User: How does a small helical binder grip a patch of exposed tryptophans and aliphatic side chains while also satisfying the polar groups among them? My target is a plant cysteine proteinase inhibitor, and my binder is an 83-residue minibinder.

Target: MDTTDMKKLEMEEEDEEEEILGGIFEVEGSQSDPTINSLARFAVDQHSKKENAIVEFVKVVNAKIQDVAGVLYYITLEAKVGEKVNVYEAKIWEQSWLDLKELTEFKLVGDAPSVDSGKKA

Starting binder: SNVTLEEVLEKIKELAEEILYSEPARLFNKVMEKAFKVIKNGEPLSEELDKALDDLVDKMIPEAKEHTKELADLIKQYIRENN

A model of the two together, with the target as the first chain:
Amino acid sequence: MDTTDMKKLEMEEEDEEEEILGGIFEVEGSQSDPTINSLARFAVDQHSKKENAIVEFVKVVNAKIQDVAGVLYYITLEAKVGEKVNVYEAKIWEQSWLDLKELTEFKLVGDAPSVDSGKKA
Amino acid sequence: SNVTLEEVLEKIKELAEEILYSEPARLFNKVMEKAFKVIKNGEPLSEELDKALDDLVDKMIPEAKEHTKELADLIKQYIRENN
Repeated sequence: MDTTDMKKLEMEEEDEEEEILGGIFEVEGSQSDPTINSLARFAVDQHSKKENAIVEFVKVVNAKIQDVAGVLYYITLEAKVGEKVNVYEAKIWEQSWLDLKELTEFKLVGDAPSVDSGKKA
Repeated sequence: SNVTLEEVLEKIKELAEEILYSEPARLFNKVMEKAFKVIKNGEPLSEELDKALDDLVDKMIPEAKEHTKELADLIKQYIRENN
């Protein structure tokens, strides 16, 4: 007569992994979503002011949300500095009860094609 | 000497930063929404909100319990003084 008590313990560990974060969810249609685009423009504007630089919003690439104390938006966007288009990741923390949103992170994560050395005439 | 809305909002933001990713964050969100509905509507401190604030303190992570109690007391005081 065998017992399966050890198997029960192993299954419980699997549930813990499913709960590690208040899920991060992709925003479907984020490239054309008015709310996401408004947040993306907010992020670029805040970043431009903080850096005292001209950074021009180009487009949203994707967005994710996370339920935290408030809501976190993770927006991947393209923005232009001079003729160069870069890819950035912006993190925006929103607390709806305060009618407050804050840019908590804005970082360069890659280059978008803008000007290649072999393309100039 | 009186509690201002600005003091309440500042404490809410500080606590939210402290518990941002923690387990009680969703309960925190629900309790804050309930509290602000009461504040906006000019309602007195209800038994329901009083209990919800106490429950938030009880269920809060140990590192943040003192700050959560301070916030709960501040919200209750603000409502009593201004509603």

Expert: It has to cover greasy surface without crowding it, and replace the hydrogen bonds that buried polar groups lose with water. Every structure and effect on binding here comes from a computer model, not from measurement.

The binder's first two helices and their connecting loop face the target's V68–G70 loop, its strand residue W93, and its helical W97 and L98. Each design makes swaps in the template, the best binder so far.

User: What happens with I to V at positions 12 and 19, F to R at position 28 and N to L at position 29?

Expert: That design scores far below the start. Originally, binder I12 grazes target Q95 and W97, I19 touches A69, F28 lies against A69 and W97, and N29 hydrogen-bonds to the backbone of V68 and G70. The variant cannot be placed reliably. Burying a charge and removing those bonds could both hurt, but no swap is isolated.

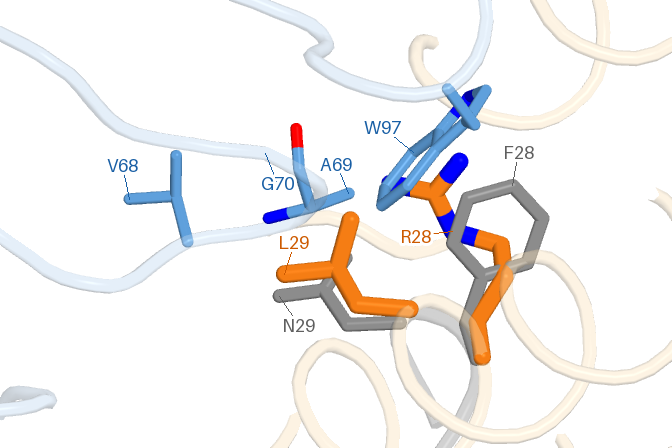
N to L at position 29 and F to R at position 28, overlaid on the earlier pose near V68, A69, G70 and W97, with old side chains gray, new ones orange and target residues blue. The close-ups each come from a single predicted structure, whose polar contacts are dashed; the text goes by what most predictions agree on, which may be fewer bonds.

User: What about L to K at position 9 with K to W at position 13?

Expert: The pair scores above the start and becomes the template. In helix 1, K9 touches target L98 as leucine does. Position 13 gives up a salt bridge to target E102, but its new ring spreads over W93, Q95, L100 and E102. That broader cover may explain the gain.

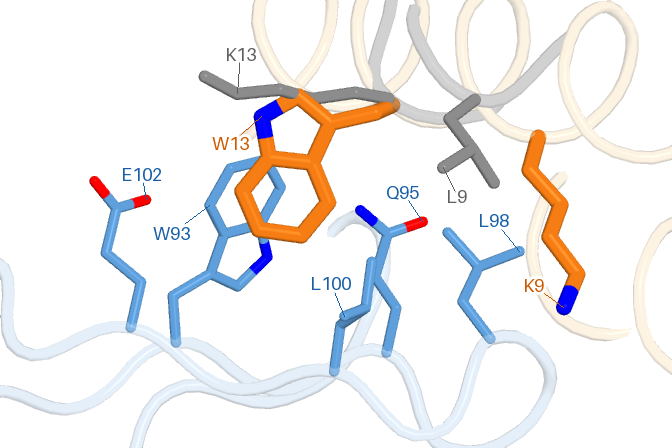
K to W at position 13 and L to K at position 9, beside target W93, L98 and E102.

User: And L to W at position 20?

Expert: Binding is predicted to weaken greatly. This loop residue keeps its contacts with target V68 and W93 and its backbone hydrogen bond to A69. It also reaches target L72, while binder Y21 moves from L72 to Q66. The contacts alone don't explain the drop.

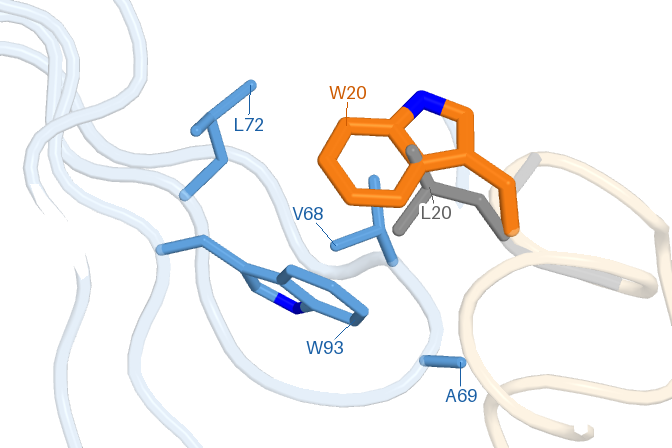
L to W at position 20 near target V68, L72 and W93, with the old binder overlaid on the new pose.

User: How does I to S at position 12 fare?

Expert: It scores above the template and is carried forward. This helix 1 position trades contact with target L98 for a hydrogen bond to W97. Binder A16 and F28 settle against W97 as N29 leaves it, and binder E33 bonds to target S96. A small polar side chain probably lets the tryptophan nestle closer.

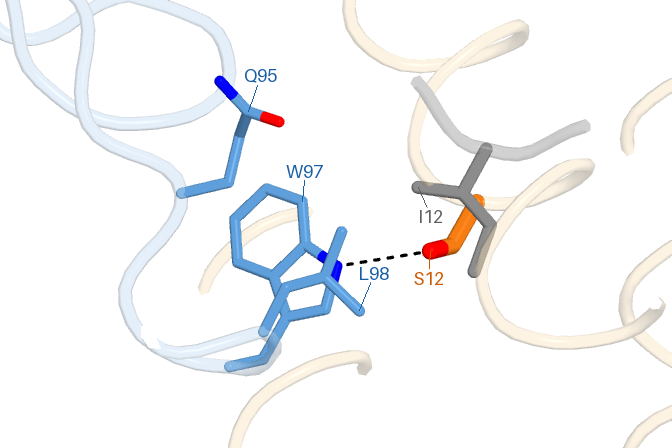
I to S at position 12, with target Q95, W97 and L98.

User: What about Y to L at position 21 with E to Y at position 23?

Expert: This design scores far below the template and has no dependable pose. In the template's loop, Y21 rests on target V68 and L72, while E23 has no lasting partner. Losing the Y21 ring is a plausible cause, though either swap could contribute.

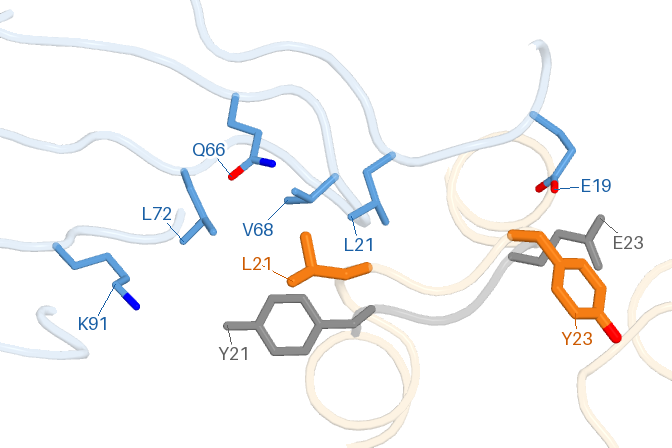
Y to L at position 21 and E to Y at position 23, near target Q66, V68 and L72.

User: And A to V at position 25?

Expert: The swap is predicted to weaken binding sharply. Both side chains touch target V68 and A69 from helix 2, but with valine, binder A16 loses target W97 and N29 regains it. The branched side chain may wedge the partners out of their close fit.

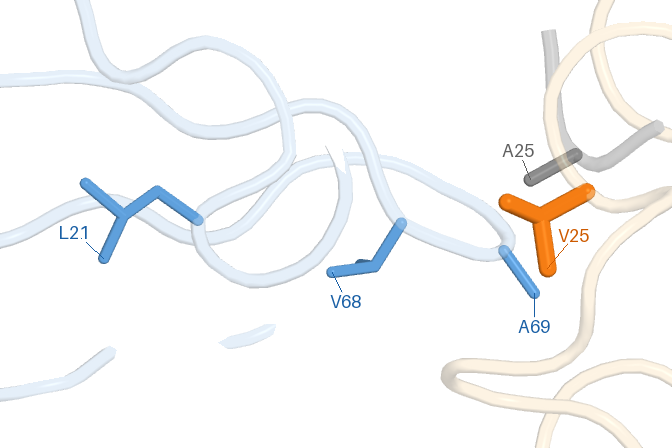
A to V at position 25, facing target V68 and A69.

User: What comes of S to Y at position 12 with S to V at position 22?

Expert: Together they score far below the template. Y12 still hydrogen-bonds to target W97 and now presses against Q95, W97 and L98. Loop position 22, previously free, just brushes target L21. The binder shifts, its A16 and F28 leaving W97 and its A25 leaving A69, which suggests tyrosine is too bulky.

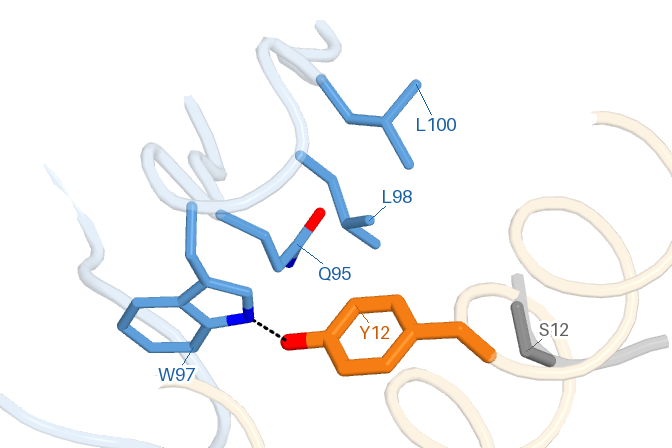
S to Y at position 12, among target Q95, W97 and L98.

User: How about R to E at position 26 with F to P at position 36?

Expert: Predicted binding weakens greatly, and no reliable pose emerges. In the template's helix 2, R26 skims target D67 and F36 covers W97 and L98. Proline removes that cover and can distort a helix, while glutamate may be repelled by the target's acids.

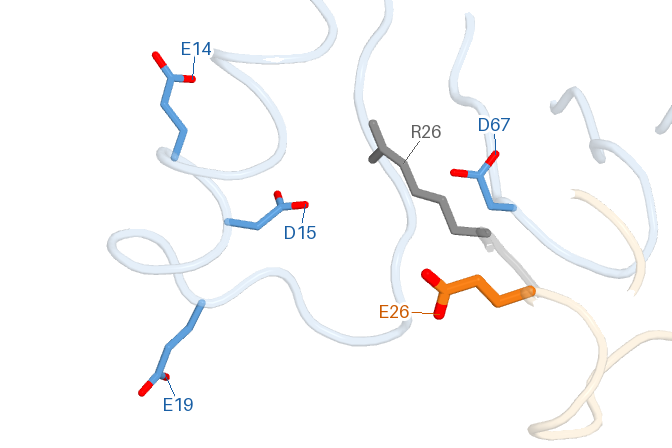
R to E at position 26, near target E14, D15, E19 and D67.

User: And A to W at position 16?

Expert: It scores far below the template. The alanine on helix 1 tucks against target W93 and W97. The variant's placement is uncertain, but there is probably no room for another large ring.

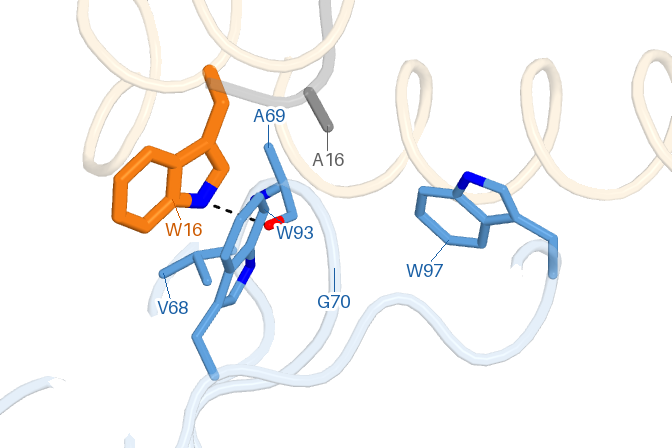
A to W at position 16, with target A69, W93 and W97.

User: What does F to T at position 36 do?

Expert: It is predicted to weaken binding substantially. Threonine still touches target W97 and L98, but binder A16 and F28 lose W97, and the S12 hydrogen bond moves to target Q95. The phenyl ring may hold W97 where its other partners can reach it.

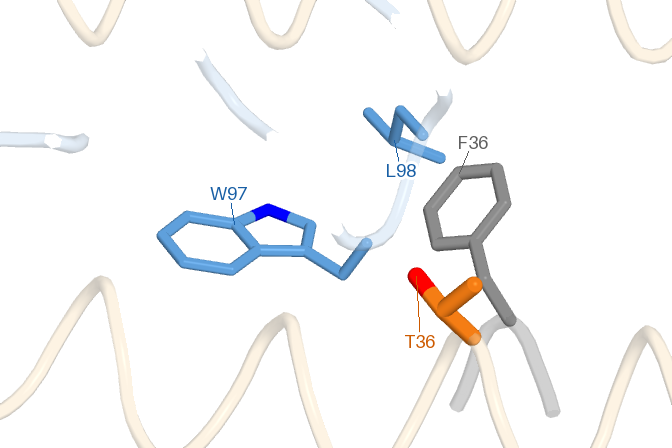
F to T at position 36, against target W97 and L98.

User: What about A to G at position 16 with F to Q at position 28?

Expert: The design scores below the template. Where alanine sits against target W93 and W97, glycine only grazes A69, W93 and Q95. Binder Q28 keeps W97 but loses A69, as binder A25 also does. Both swaps remove nonpolar surface, and glycine may loosen the helix.

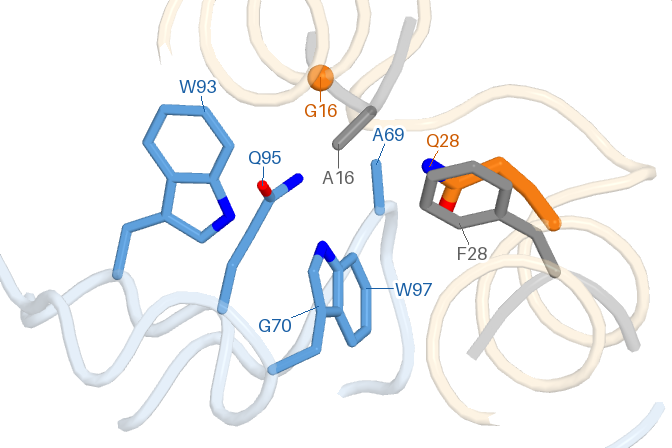
F to Q at position 28 and A to G at position 16, near target A69, W93 and W97.

User: How does L to W at position 20 fare with S12 in the template?

Expert: Again it scores far below. Tryptophan takes over target L72 from binder Y21 and keeps the backbone bond to A69, but loses leucine's packing there. Binder A16 also loses target W97. The double ring may be too large to seat well.

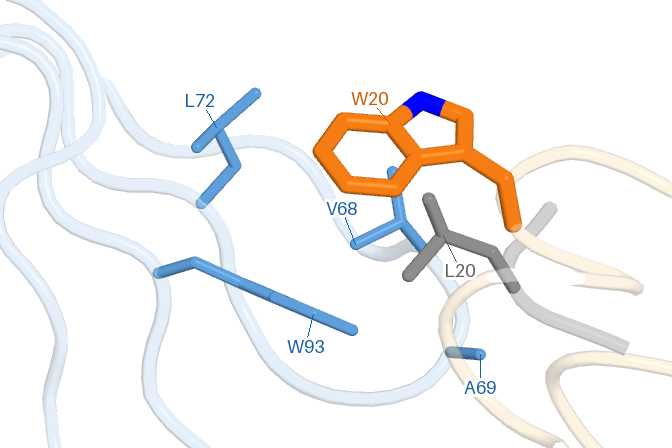
L to W at position 20, among target V68, A69, L72 and W93.

User: What about W to H at position 13, L to F at position 20, K to M at position 30 and E to K at position 33?

Expert: This set is predicted to strengthen binding, and all four swaps enter the template. H13 keeps target W93 and exchanges tryptophan's contact and bond with Q95 for contact with L100 and a hydrogen bond to E102. F20 trades packing on target A69 for L72, retaining V68, W93 and the backbone bond.

In helix 2, position 30 has no steady partner either way, and K33 loses glutamate's bond to target S96. H13 and F20 look the likeliest contributors, but their effects cannot be separated.

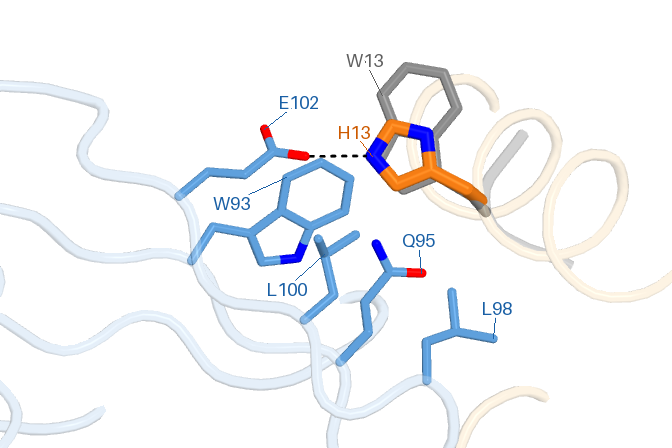
W to H at position 13, with target W93, Q95, L100 and E102.

User: And E to M at position 17?

Expert: It scores about level with the template, so E17 stays. Either side chain leans on target W93 from helix 1, suggesting that the carbon chain matters more than the charge.

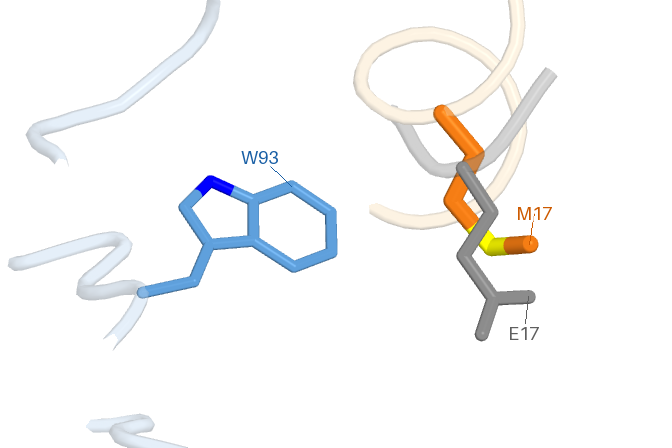
E to M at position 17, beside target W93.

User: What happens with H to R at position 13, E to K at position 17, F to K at position 20 and K to D at position 33?

Expert: Binding is predicted to weaken. R13 touches target L98 but loses W93, L100 and the E102 bond. K17 keeps target W93, K20 loses L72, and D33 gains a hydrogen bond to S96. That bond apparently cannot offset replacing two rings with flexible, charged chains.

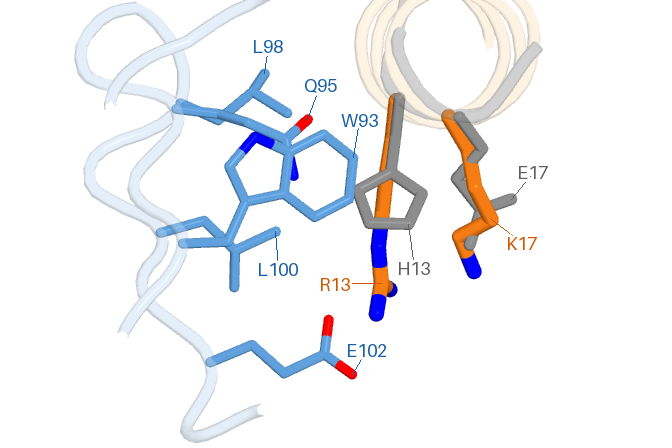
H to R at position 13 and E to K at position 17, near target W93, L98 and E102.

User: How about F to M at position 36?

Expert: Methionine scores below the template. It keeps target W97 but loses L98. Though greasy, it probably cannot match the broad, flat face of phenylalanine.

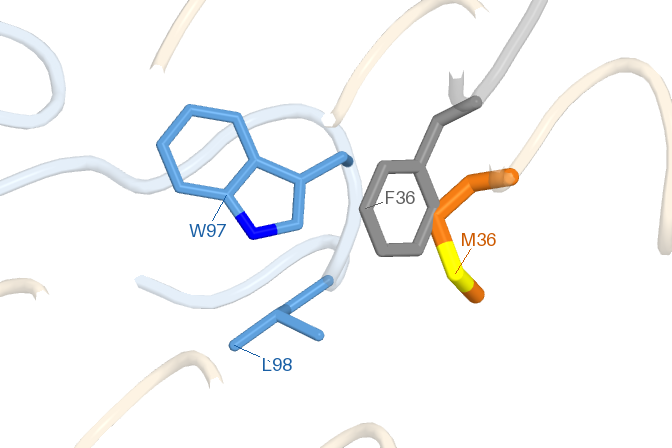
F to M at position 36, with target W97 and L98.

User: And A to V at position 16 with F to L at position 20?

Expert: The pair scores far below the template. Binder A16 touches only target W93 here, whereas valine also meets A69, Q95 and W97. L20 loses target L72. Since leucine serves in earlier templates, valine's extra contacts may really be crowding.

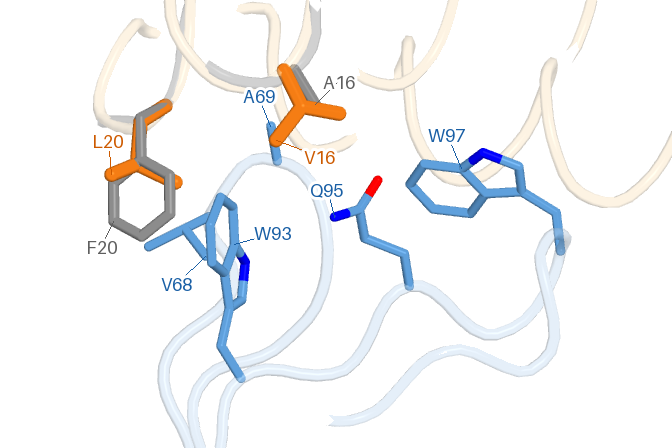
F to L at position 20 and A to V at position 16 near target A69, W93 and W97, with the old binder overlaid on the new pose.

User: What about H to R at position 13, F to A at position 20, K to E at position 33 and Q to E at position 77?

Expert: These are predicted to weaken binding greatly. R13 keeps only target L100. A20 retains the backbone bond to target A69 but loses V68, L72 and W93. E33 bonds to target S96, and position 77 in helix 4 has no steady contact before or after. Uncovering the hydrophobic patch is a likely cost.

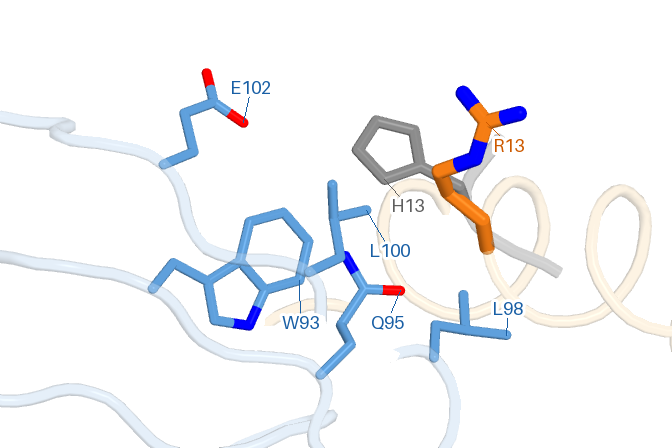
H to R at position 13, beside target W93, L100 and E102.

User: Which design ranks highest, and what does this target want?

Expert: The best carries K9, S12, H13, F20, M30 and K33, and scores far above the start, with a confidently predicted interface.

Its sequence: SNVTLEEVKEKSHELAEEIFYSEPARLFNMVMKKAFKVIKNGEPLSEELDKALDDLVDKMIPEAKEHTKELADLIKQYIRENN

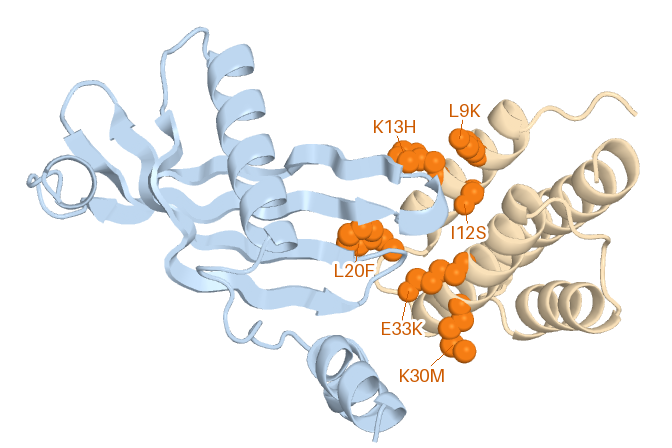
The whole complex, with the target pale blue, the binder pale orange and side chains that differ from the start as orange spheres.

The predictions favor small binder residues where the fit is close: serine at 12 to hydrogen-bond with target W97, and alanine at 16 and 25 against W93 and the V68–A69 loop. They also favor phenylalanine at 36, spanning target W97 and L98.

With support only from combined swaps, they favor aromatic F20, Y21 and F28 around the target's loop, N29 bonding to its backbone, and a ring at 13 that covers W93 and can hydrogen-bond nearby. Binder position 17 appears more tolerant.

They disfavor added bulk at 12, 16 or 25, tryptophan at 20, and designs that replace the interface rings with small or charged side chains.